The target is a bacterial KaiB domain-containing protein: MNEPSSTTGFEAALRDRAQQAYVLRLYVVGLTPASQRAIMRLREICEQHLAGRYQLEVIDIHLQPELAAEADIIATPTLLRLLPEPVVRIVGDLADNHRVLVGLDLRPDE

The starting binder is a nanobody, numbered sequentially along its chain: QVQLVESGGGVVQPGRSLRLSCAASGSIFGPLLMGWYRQAPGKQRELVASINIDDGSTNYADSVKGRFTISRDNSKNTMYLQMNSLKPEDTAVYYCYAFALRKGSPGGLLLGDYWGQGTQVTVSS

A model of the two together, with the target as the first chain:
């Protein structure tokens, strides 16, 4: 069922939400097949729920170990949501679509 | 700068075959998925076939299953689309596509799309 709305206040709220940027970082160890699957899964989630309003950066700890230390990354894969605040960390298996959606404060029914 | 270059298009009769090739003029950093899209006149661009880099699995549009085969030569960074039993409705511009990680300005890796310029395939009597 479509959820159309024509109220001015409701439309303004939708535009504000649609302009809210998500800034995400995914920390991995090498671009292994497992890392590639995690990146593709995360892209699918972001395109489904955040199309046009997210930036996803991938940090390969082997290439840039100082960035992992600065962010206190102790396990991989780790997904950080830097924006919107508060910062959220999702550690471990990102193949669980539900864990990622909950951690990003996203719901399929929105 | 990476450019994808297609070749192998042309005009053929129904029932014949063509093989498209896609070569990268540079190295694609961190490829995740490669594939072929097509766009017929007045239509939106649609996925034809894709191959996942992590496990080599493939995906095909229903309209081409059993007739088209995507493959990749890892040693030459070249992708192919074998098109058998061509039909007039396969007439379109075919685009090579790659989805990959690329270096971003502040040093992390970003998602990037690469598109070729397209090659015309025309199937008519």
């Amino acid at each position: 069922m479509n959820e159309p709305s024509s109220t001015t206040g409701f439309e303004a709220a939708l535009r504000d939400r649609a302009q809210q940027a998500y800034v995400l970082r995914l920390y991995v160890v090498g671009l292994t097949p497992a890392s590639q699957r995690a990146i593709m899964r995360l892209r699918e989630i972001c395109e489904q729920h955040l199309a046009g309003r997210y930036q996803l950066e991938v940090i390969d700890i082997h290439l840039q170990p100082e960035l992992a230390a600065e962010a206190d990354i102790i396990a991989t894969p780790t997904l950080l949501r830097l924006l919107p605040e508060p910062v959220v960390r999702i550690v471990g298996d990102l193949a669980d679509n539900h864990r990622v959606l909950v951690g990003l404060d996203l719901r399929p029914d929105e | 700068q990476v450019q994808l270059v297609e070749s192998g298009g042309g005009v053929v009769q129904p029932g014949r075959s063509l093989r498209l090739s896609c070569a990268a003029s540079g190295s694609i950093f961190g490829p995740l998925l490669m594939g072929w899209y097509r766009q017929a006149p007045g239509k939106q661009r649609e996925l034809v076939a894709s191959i996942n880099i992590d496990d080599g699995s493939t995906n095909y549009a229903d309209s081409v299953k059993g007739r088209f085969t995507i493959s990749r030569d890892n040693s030459k960074n070249t992708m192919y689309l074998q098109m058998n039993s061509l039909k007039p409705e396969d007439t379109a511009v075919y685009y090579c596509y790659a989805f990959a990680l690329r270096k971003g300005s502040p040093g992390g890796l970003l998602l990037g799309d690469y598109w070729g310029q397209g090659t015309q395939v025309t199937v008519s009597s």

Every structure and binding outcome here comes from computed predictions, not measurements.

Does L109K increase, decrease or leave unchanged the predicted binding? The binder's L109, in CDR3, lies against target V58 and shares a backbone hydrogen bond with it. Predicted binding decreases, and the starting design remains the current lead. The variant cannot be placed reliably on the target; probably a charged lysine is a poor neighbour for the nonpolar valine.

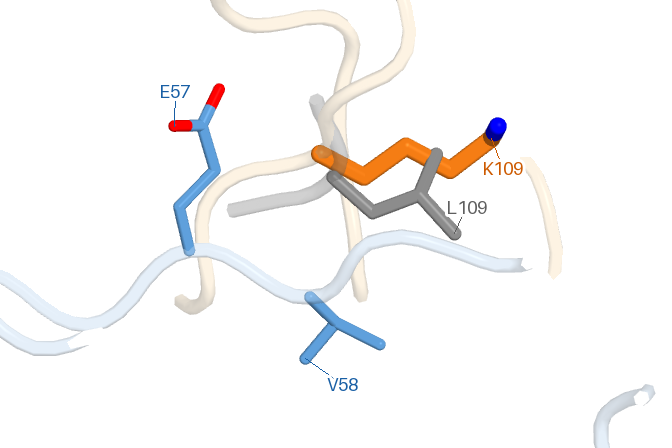
L109K beside target E57 and V58, with the old side chain gray, the new one orange and target residues blue. Throughout, dashed lines are the polar contacts of just the one model drawn; the description keeps to bonds found in a majority of the models.

Would G30S+F99R be a gain or a loss? G30 in CDR1 grazes target L31, while F99 in CDR3 rests on target M40 and R43. A large predicted loss, with no dependable binding position. Replacing an aromatic ring with a positive charge near R43 is a plausible cause, though neither edit is tested alone.

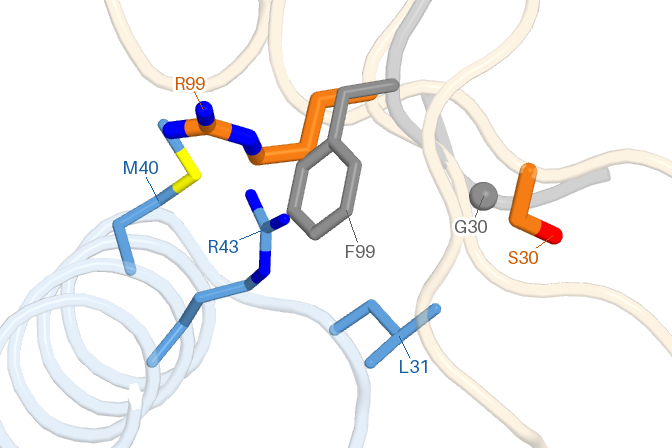
G30S+F99R with target L31, M40 and R43.

Would one expect L32K to bind less well than the current lead? L32 in CDR1 sits against Q36 and M40 on a target helix. Yes, much weaker binding is expected. The modelled placement becomes uncertain, suggesting that a charge is unwelcome where leucine covers the methionine.

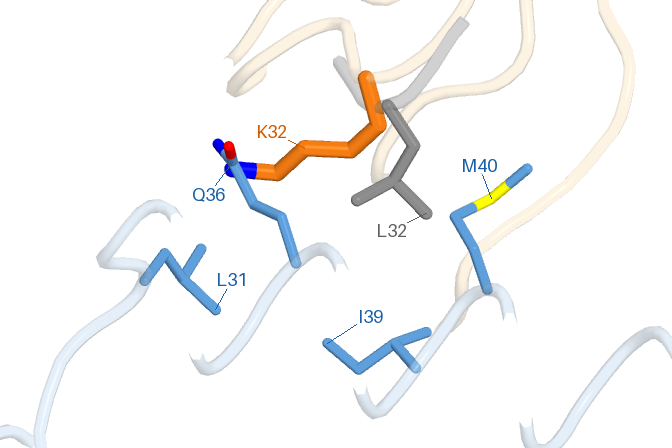
L32K, laid onto the earlier design's pose, with target L31, Q36, I39 and M40.

How is predicted binding affected by F99Y+G107S? F99 covers target M40 and R43, and the backbone of G107 in CDR3 hydrogen-bonds to target Q64. Very negatively, by prediction, and no trustworthy complex emerges. Tyrosine's hydroxyl may not fit, or the loop may need glycine's flexibility.

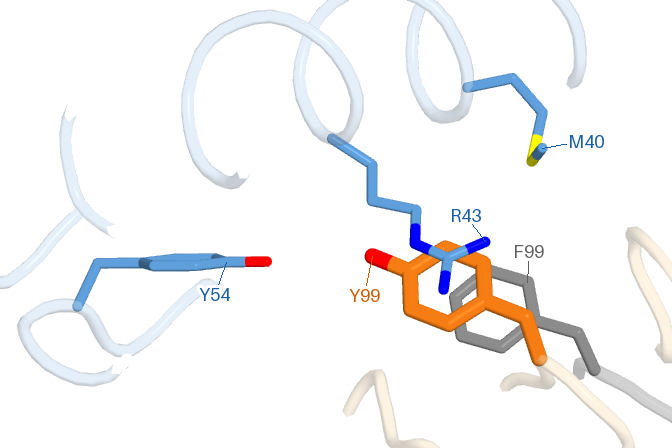
F99Y with target M40, R43 and Y54.

Is D54S+G108I expected to strengthen binding? D54 in CDR2 touches target P33 and Q36 and forms a salt bridge with R37; G108 in CDR3 makes a backbone hydrogen bond to target E57. Yes, binding is predicted to improve, and this candidate becomes the current lead. S54 keeps contact with Q36, and I108 leans on E57. The salt bridge goes, as do the hydrogen bonds from binder positions 107 and 108. Isoleucine's added nonpolar surface may outweigh those losses, but the credit cannot be divided.

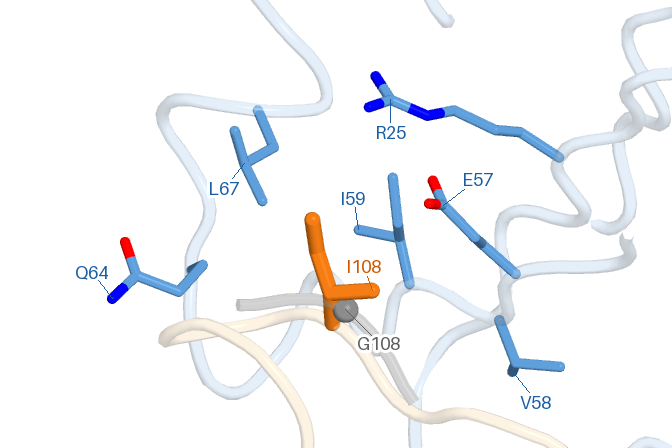
G108I with target R25, E57, V58, I59, Q64 and L67.

Is N52M+F99S+L101W+L111T predicted to bind more tightly or more loosely than the current lead? N52 in CDR2 brushes target M40. In CDR3, F99 meets target M40 and R43, L101 meets L31 and V58, and L111 meets R43 and L56. Far more loosely, the prediction says, with no settled placement. Shrinking some hydrophobic side chains while enlarging another probably spoils the fit, though no single edit can be blamed.

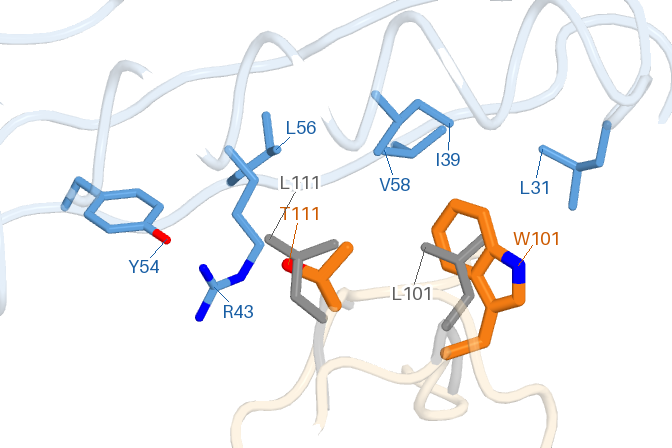
L101W and L111T with target L31, I39, R43, Y54, L56 and V58.

Is modelled binding increased, decreased or unchanged by P106R? P106 in CDR3 only skims target L67. Predicted binding increases greatly, making this the current lead. R106 forms a salt bridge with target E70, and the binder's I108 now also reaches target I59 and L67. The long, positive side chain probably anchors the loop and helps seat the isoleucine.

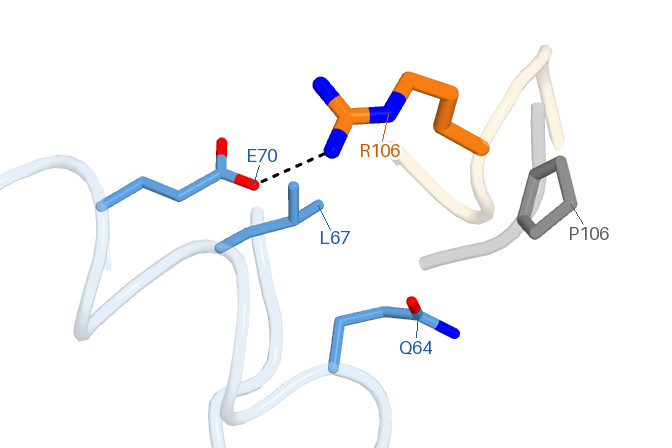
P106R with target Q64, L67 and E70.

Gain or loss for R106G+L111A? R106 pairs with target E70, and L111 lies against target R43 and L56. Neither: predicted binding is about the same, so the current lead stays. G106 has no salt bridge, and I108 leaves target L67. However, A111 keeps touching target L56 and adds a backbone hydrogen bond to it, while the binder's L32 reaches target I39. A benefit from alanine may be cancelling the cost of losing arginine.

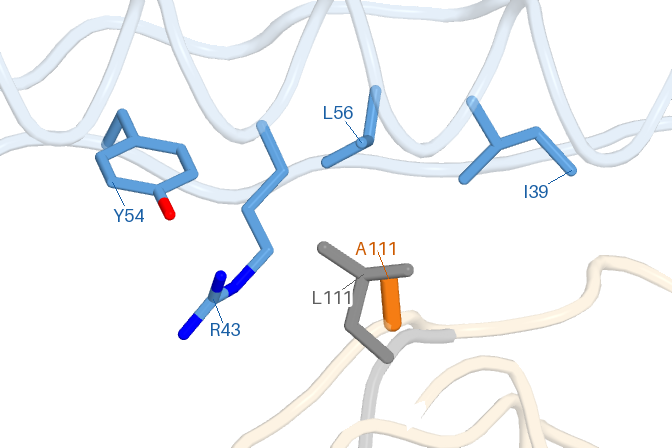
L111A with target I39, R43, Y54 and L56.

Should one anticipate weaker binding from R106K+L110I? R106 bridges to target E70, and L110 in CDR3 rests along target E57. Yes, far weaker binding is anticipated. Despite its charge, K106 forms no salt bridge, and I110 only grazes target L56. The binder's I108 and L109 also lose touch with target L67 and L31, respectively. Lysine's shorter reach or isoleucine's branching near the backbone could be responsible.

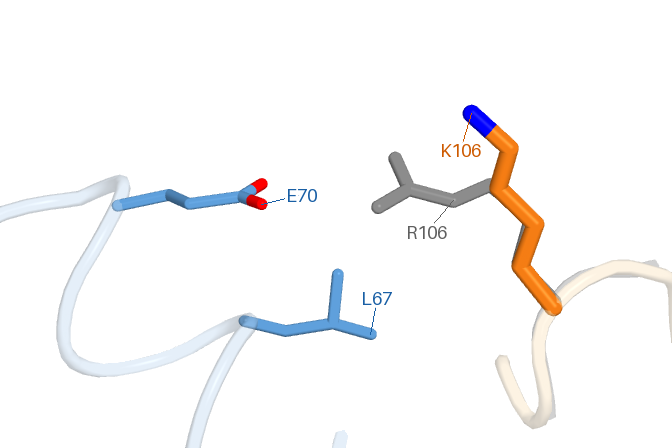
R106K with target L67 and E70.

What does L32W+L111I do to computed binding? L32 contacts target Q36 and M40, and L111 contacts target R43 and L56. It is predicted to weaken it severely, leaving no credible arrangement of the two proteins. Both new residues are hydrophobic, so the likely trouble is tryptophan's bulk, isoleucine's shape, or both.

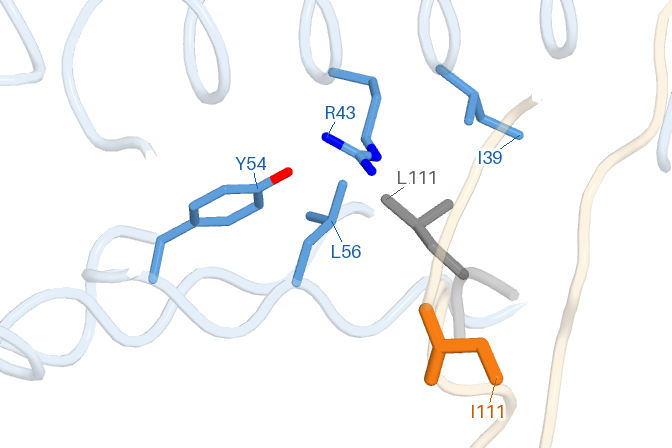
L111I with target I39, R43, Y54 and L56.

Is L101I expected to tighten binding? L101 touches both L31 and V58 of the target. No, a large weakening is predicted. I101 keeps L31 but loses V58, and the binder's I108 comes away from target I59 and L67. New contacts from the binder's L32 and L111 to target I39 do not make up for it. Simply moving a branch toward the backbone seems enough to unsettle CDR3.

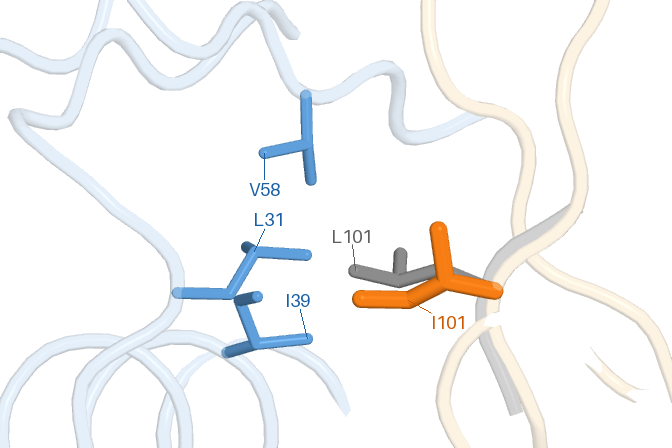
L101I with target L31, I39 and V58.

Would I53T+R106G be expected to hold the target more tightly or more loosely? I53 in CDR2 has only a glancing contact with target Q36, and R106 pairs with target E70. Much more loosely, as computed. T53 remains just as marginal, the salt bridge disappears, and I108 again leaves target L67. This fits the idea that L111A offset the missing arginine earlier, although I53T may carry its own cost.

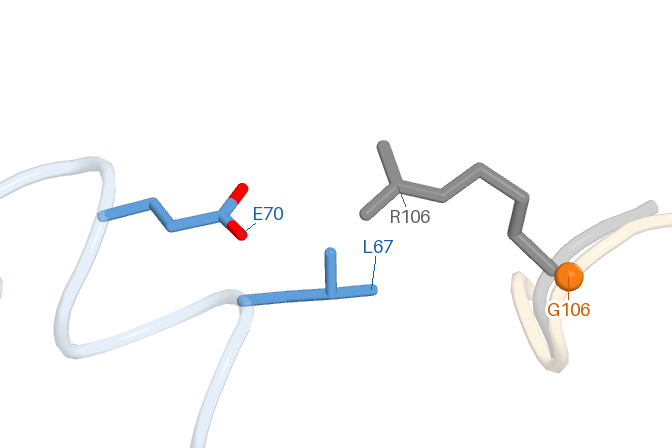
R106G with target L67 and E70.

Does L32F raise modelled binding, lower it or leave it alone? L32 is the CDR1 leucine against target Q36 and M40. It lowers predicted binding sharply. F32 keeps those partners and adds target I39, and the binder's L111 gains a backbone hydrogen bond to target L56. But the binder's L33 loses target M40, and S54 loses target P33 and Q36. The larger ring probably pushes its neighbours off the helix.

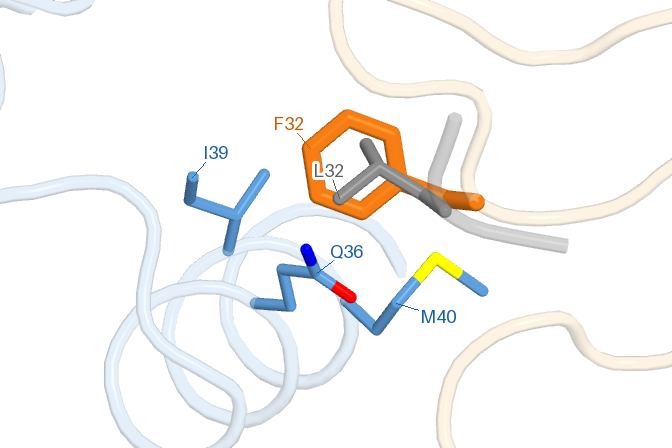
L32F with target Q36, I39 and M40.

Would L33A+S54E count as a gain or a loss? L33 in CDR1 lies on target M40, and S54 in the current lead touches target P33 and Q36. A predicted loss. E54 keeps those contacts and restores the salt bridge with target R37, but A33 scarcely reaches M40. Uncovering the methionine probably costs more than the charge pair returns.

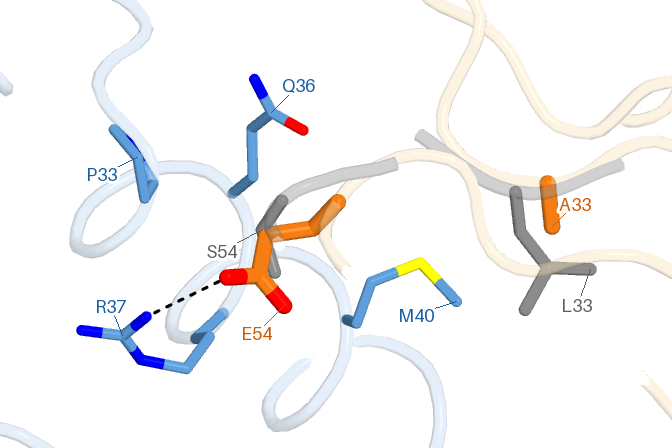
L33A+S54E with target P33, Q36, R37 and M40.

Would one expect R106S+L110G to bind less well than the current lead? The edits replace the partners of target E70 and E57, respectively. Yes, weaker binding is expected. S106 merely brushes target Q64, and G110 hardly meets target L56. The binder's L101 picks up target I39, but the small residues presumably cannot replace the lost salt bridge and packing.

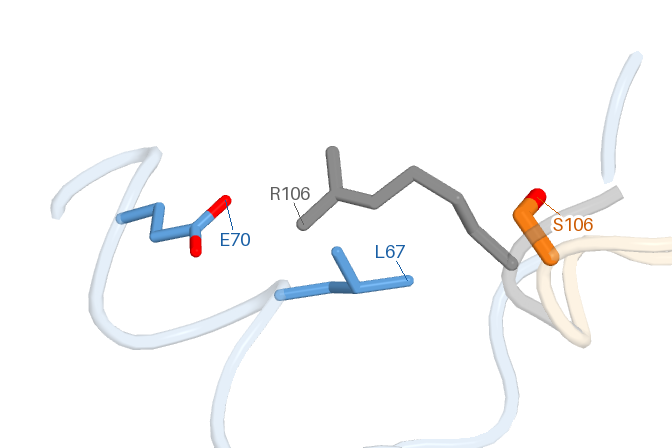
R106S with target L67 and E70.

How does computed binding respond to G30L+L111A? G30 has no lasting target contact in the current lead, while L111 rests on target R43 and L56. Positively, according to the prediction, and this becomes the current lead. L30 settles against target L31 and Q36. A111 again hydrogen-bonds through its backbone to target L56, and the binder's L32 reaches target I39. There are costs: L101 loses target V58, S54 loses target P33, and the binder's D113 comes near the like-charged target E47. Leucine probably fills unused space while alanine lets the backbones approach, though their shares are unknown.

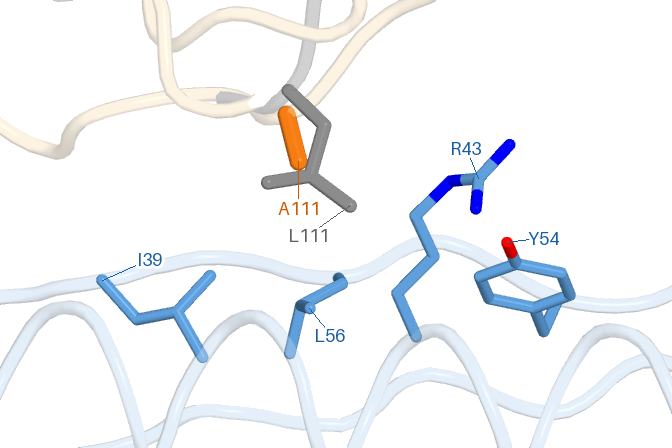
L111A with target I39, R43, Y54 and L56.

Is stronger binding expected with L32S+A111F? L32 now spans target Q36, I39 and M40, and A111 sits backbone to backbone with target L56. No, predicted binding is far weaker, and the binder's position becomes uncertain. Serine may leave a gap over the helix, while phenylalanine may crowd the strand.

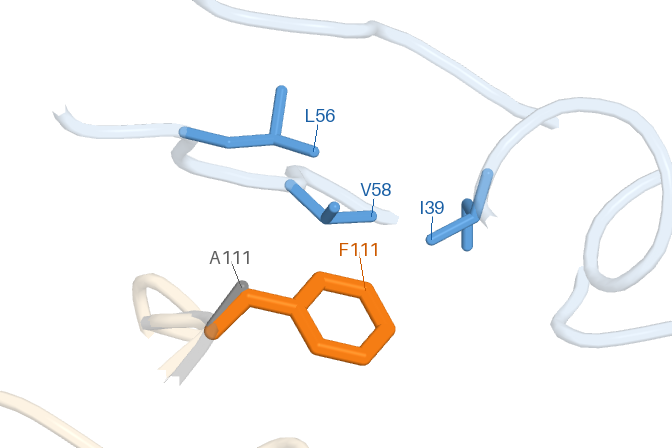
A111F with target I39, L56 and V58.

Is K103P+S105P predicted to bind more tightly or more loosely? Neither K103 nor S105, both in CDR3, stays in contact with the target. It is predicted to bind about as well, and the current lead is kept. The prolines make no sustained contact either, so this stretch appears to tolerate stiffening without profiting from it.

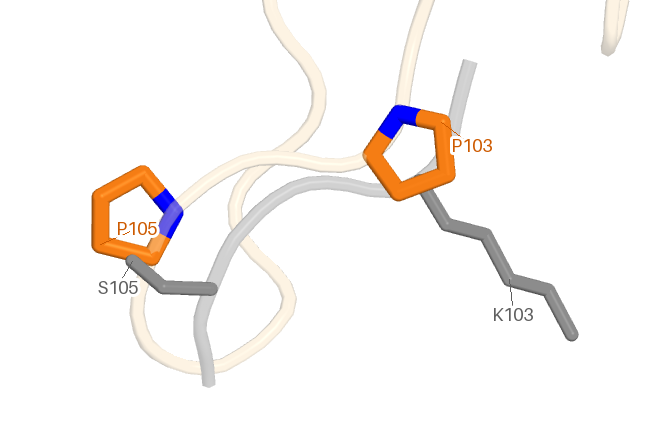
K103P+S105P, with no target residue close enough to be drawn.

Is modelled binding increased, decreased or unchanged with F29T+P31I+S54E+K103P? F29 in CDR1 rests on target L31, and S54 touches target Q36; the binder's P31 and K103 have no consistent partner. Predicted binding increases, and this candidate becomes the current lead. E54 contacts target P33 and Q36 and bridges to R37, this time with the binder's L33 intact. T29 only skims target L31, while I31 and P103 stay clear. The salt bridge is the most visible explanation, but changes in loop shape could also contribute.

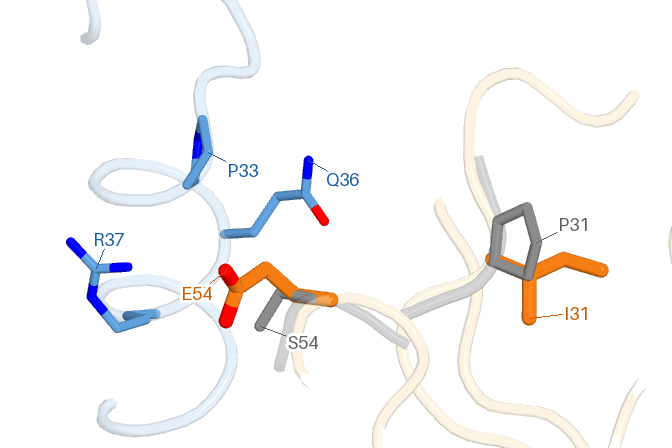
S54E and P31I with target P33, Q36 and R37.

That candidate is the best overall, with a confidently modelled interface and far better predicted binding than the start. Relative to the starting nanobody it carries F29T+G30L+P31I+D54E+K103P+P106R+G108I+L111A: QVQLVESGGGVVQPGRSLRLSCAASGSITLILLMGWYRQAPGKQRELVASINIEDGSTNYADSVKGRFTISRDNSKNTMYLQMNSLKPEDTAVYYCYAFALRPGSRGILLAGDYWGQGTQVTVSS

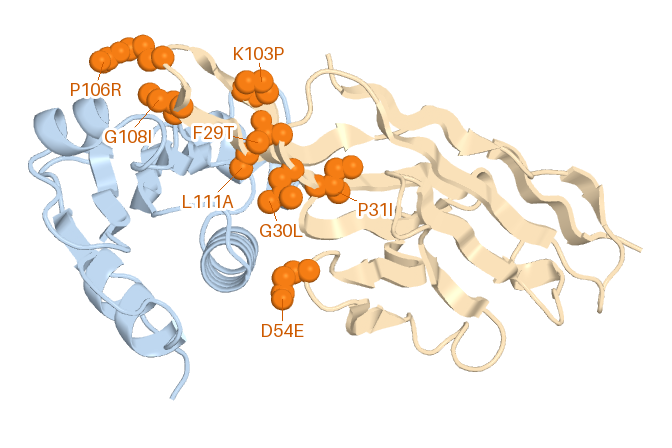
The whole final complex, with the target pale blue, the binder pale orange and side chains that differ from the start as orange spheres.

For this target, the predictions favor a closely fitted hydrophobic cover over L31 and the helix face of Q36, I39 and M40. The binder supplies it with leucines at 30, 32, 33 and 101 and phenylalanine at 99, while its Y97 hydrogen-bonds to target R43. Along the target strand from L56 to I59, they favor backbone hydrogen bonds from L109 and a small A111, with L110 against target E57 and I108 reaching target I59 and L67.

Complementary charges belong at the edges. Arginine at binder position 106, facing target E70, gives the clearest predicted gain. Glutamate at 54, facing target R37, has less direct support, since it never changes alone and an improved design also does without that bridge.

The predictions argue against lysine at binder positions 32 and 109, an aromatic ring at 32, and even isoleucine at 101. Candidates that replace F99 or L110, or shrink L33, also fare worse, though always alongside other edits. A new contact seems worthwhile only when the surrounding fit largely survives it.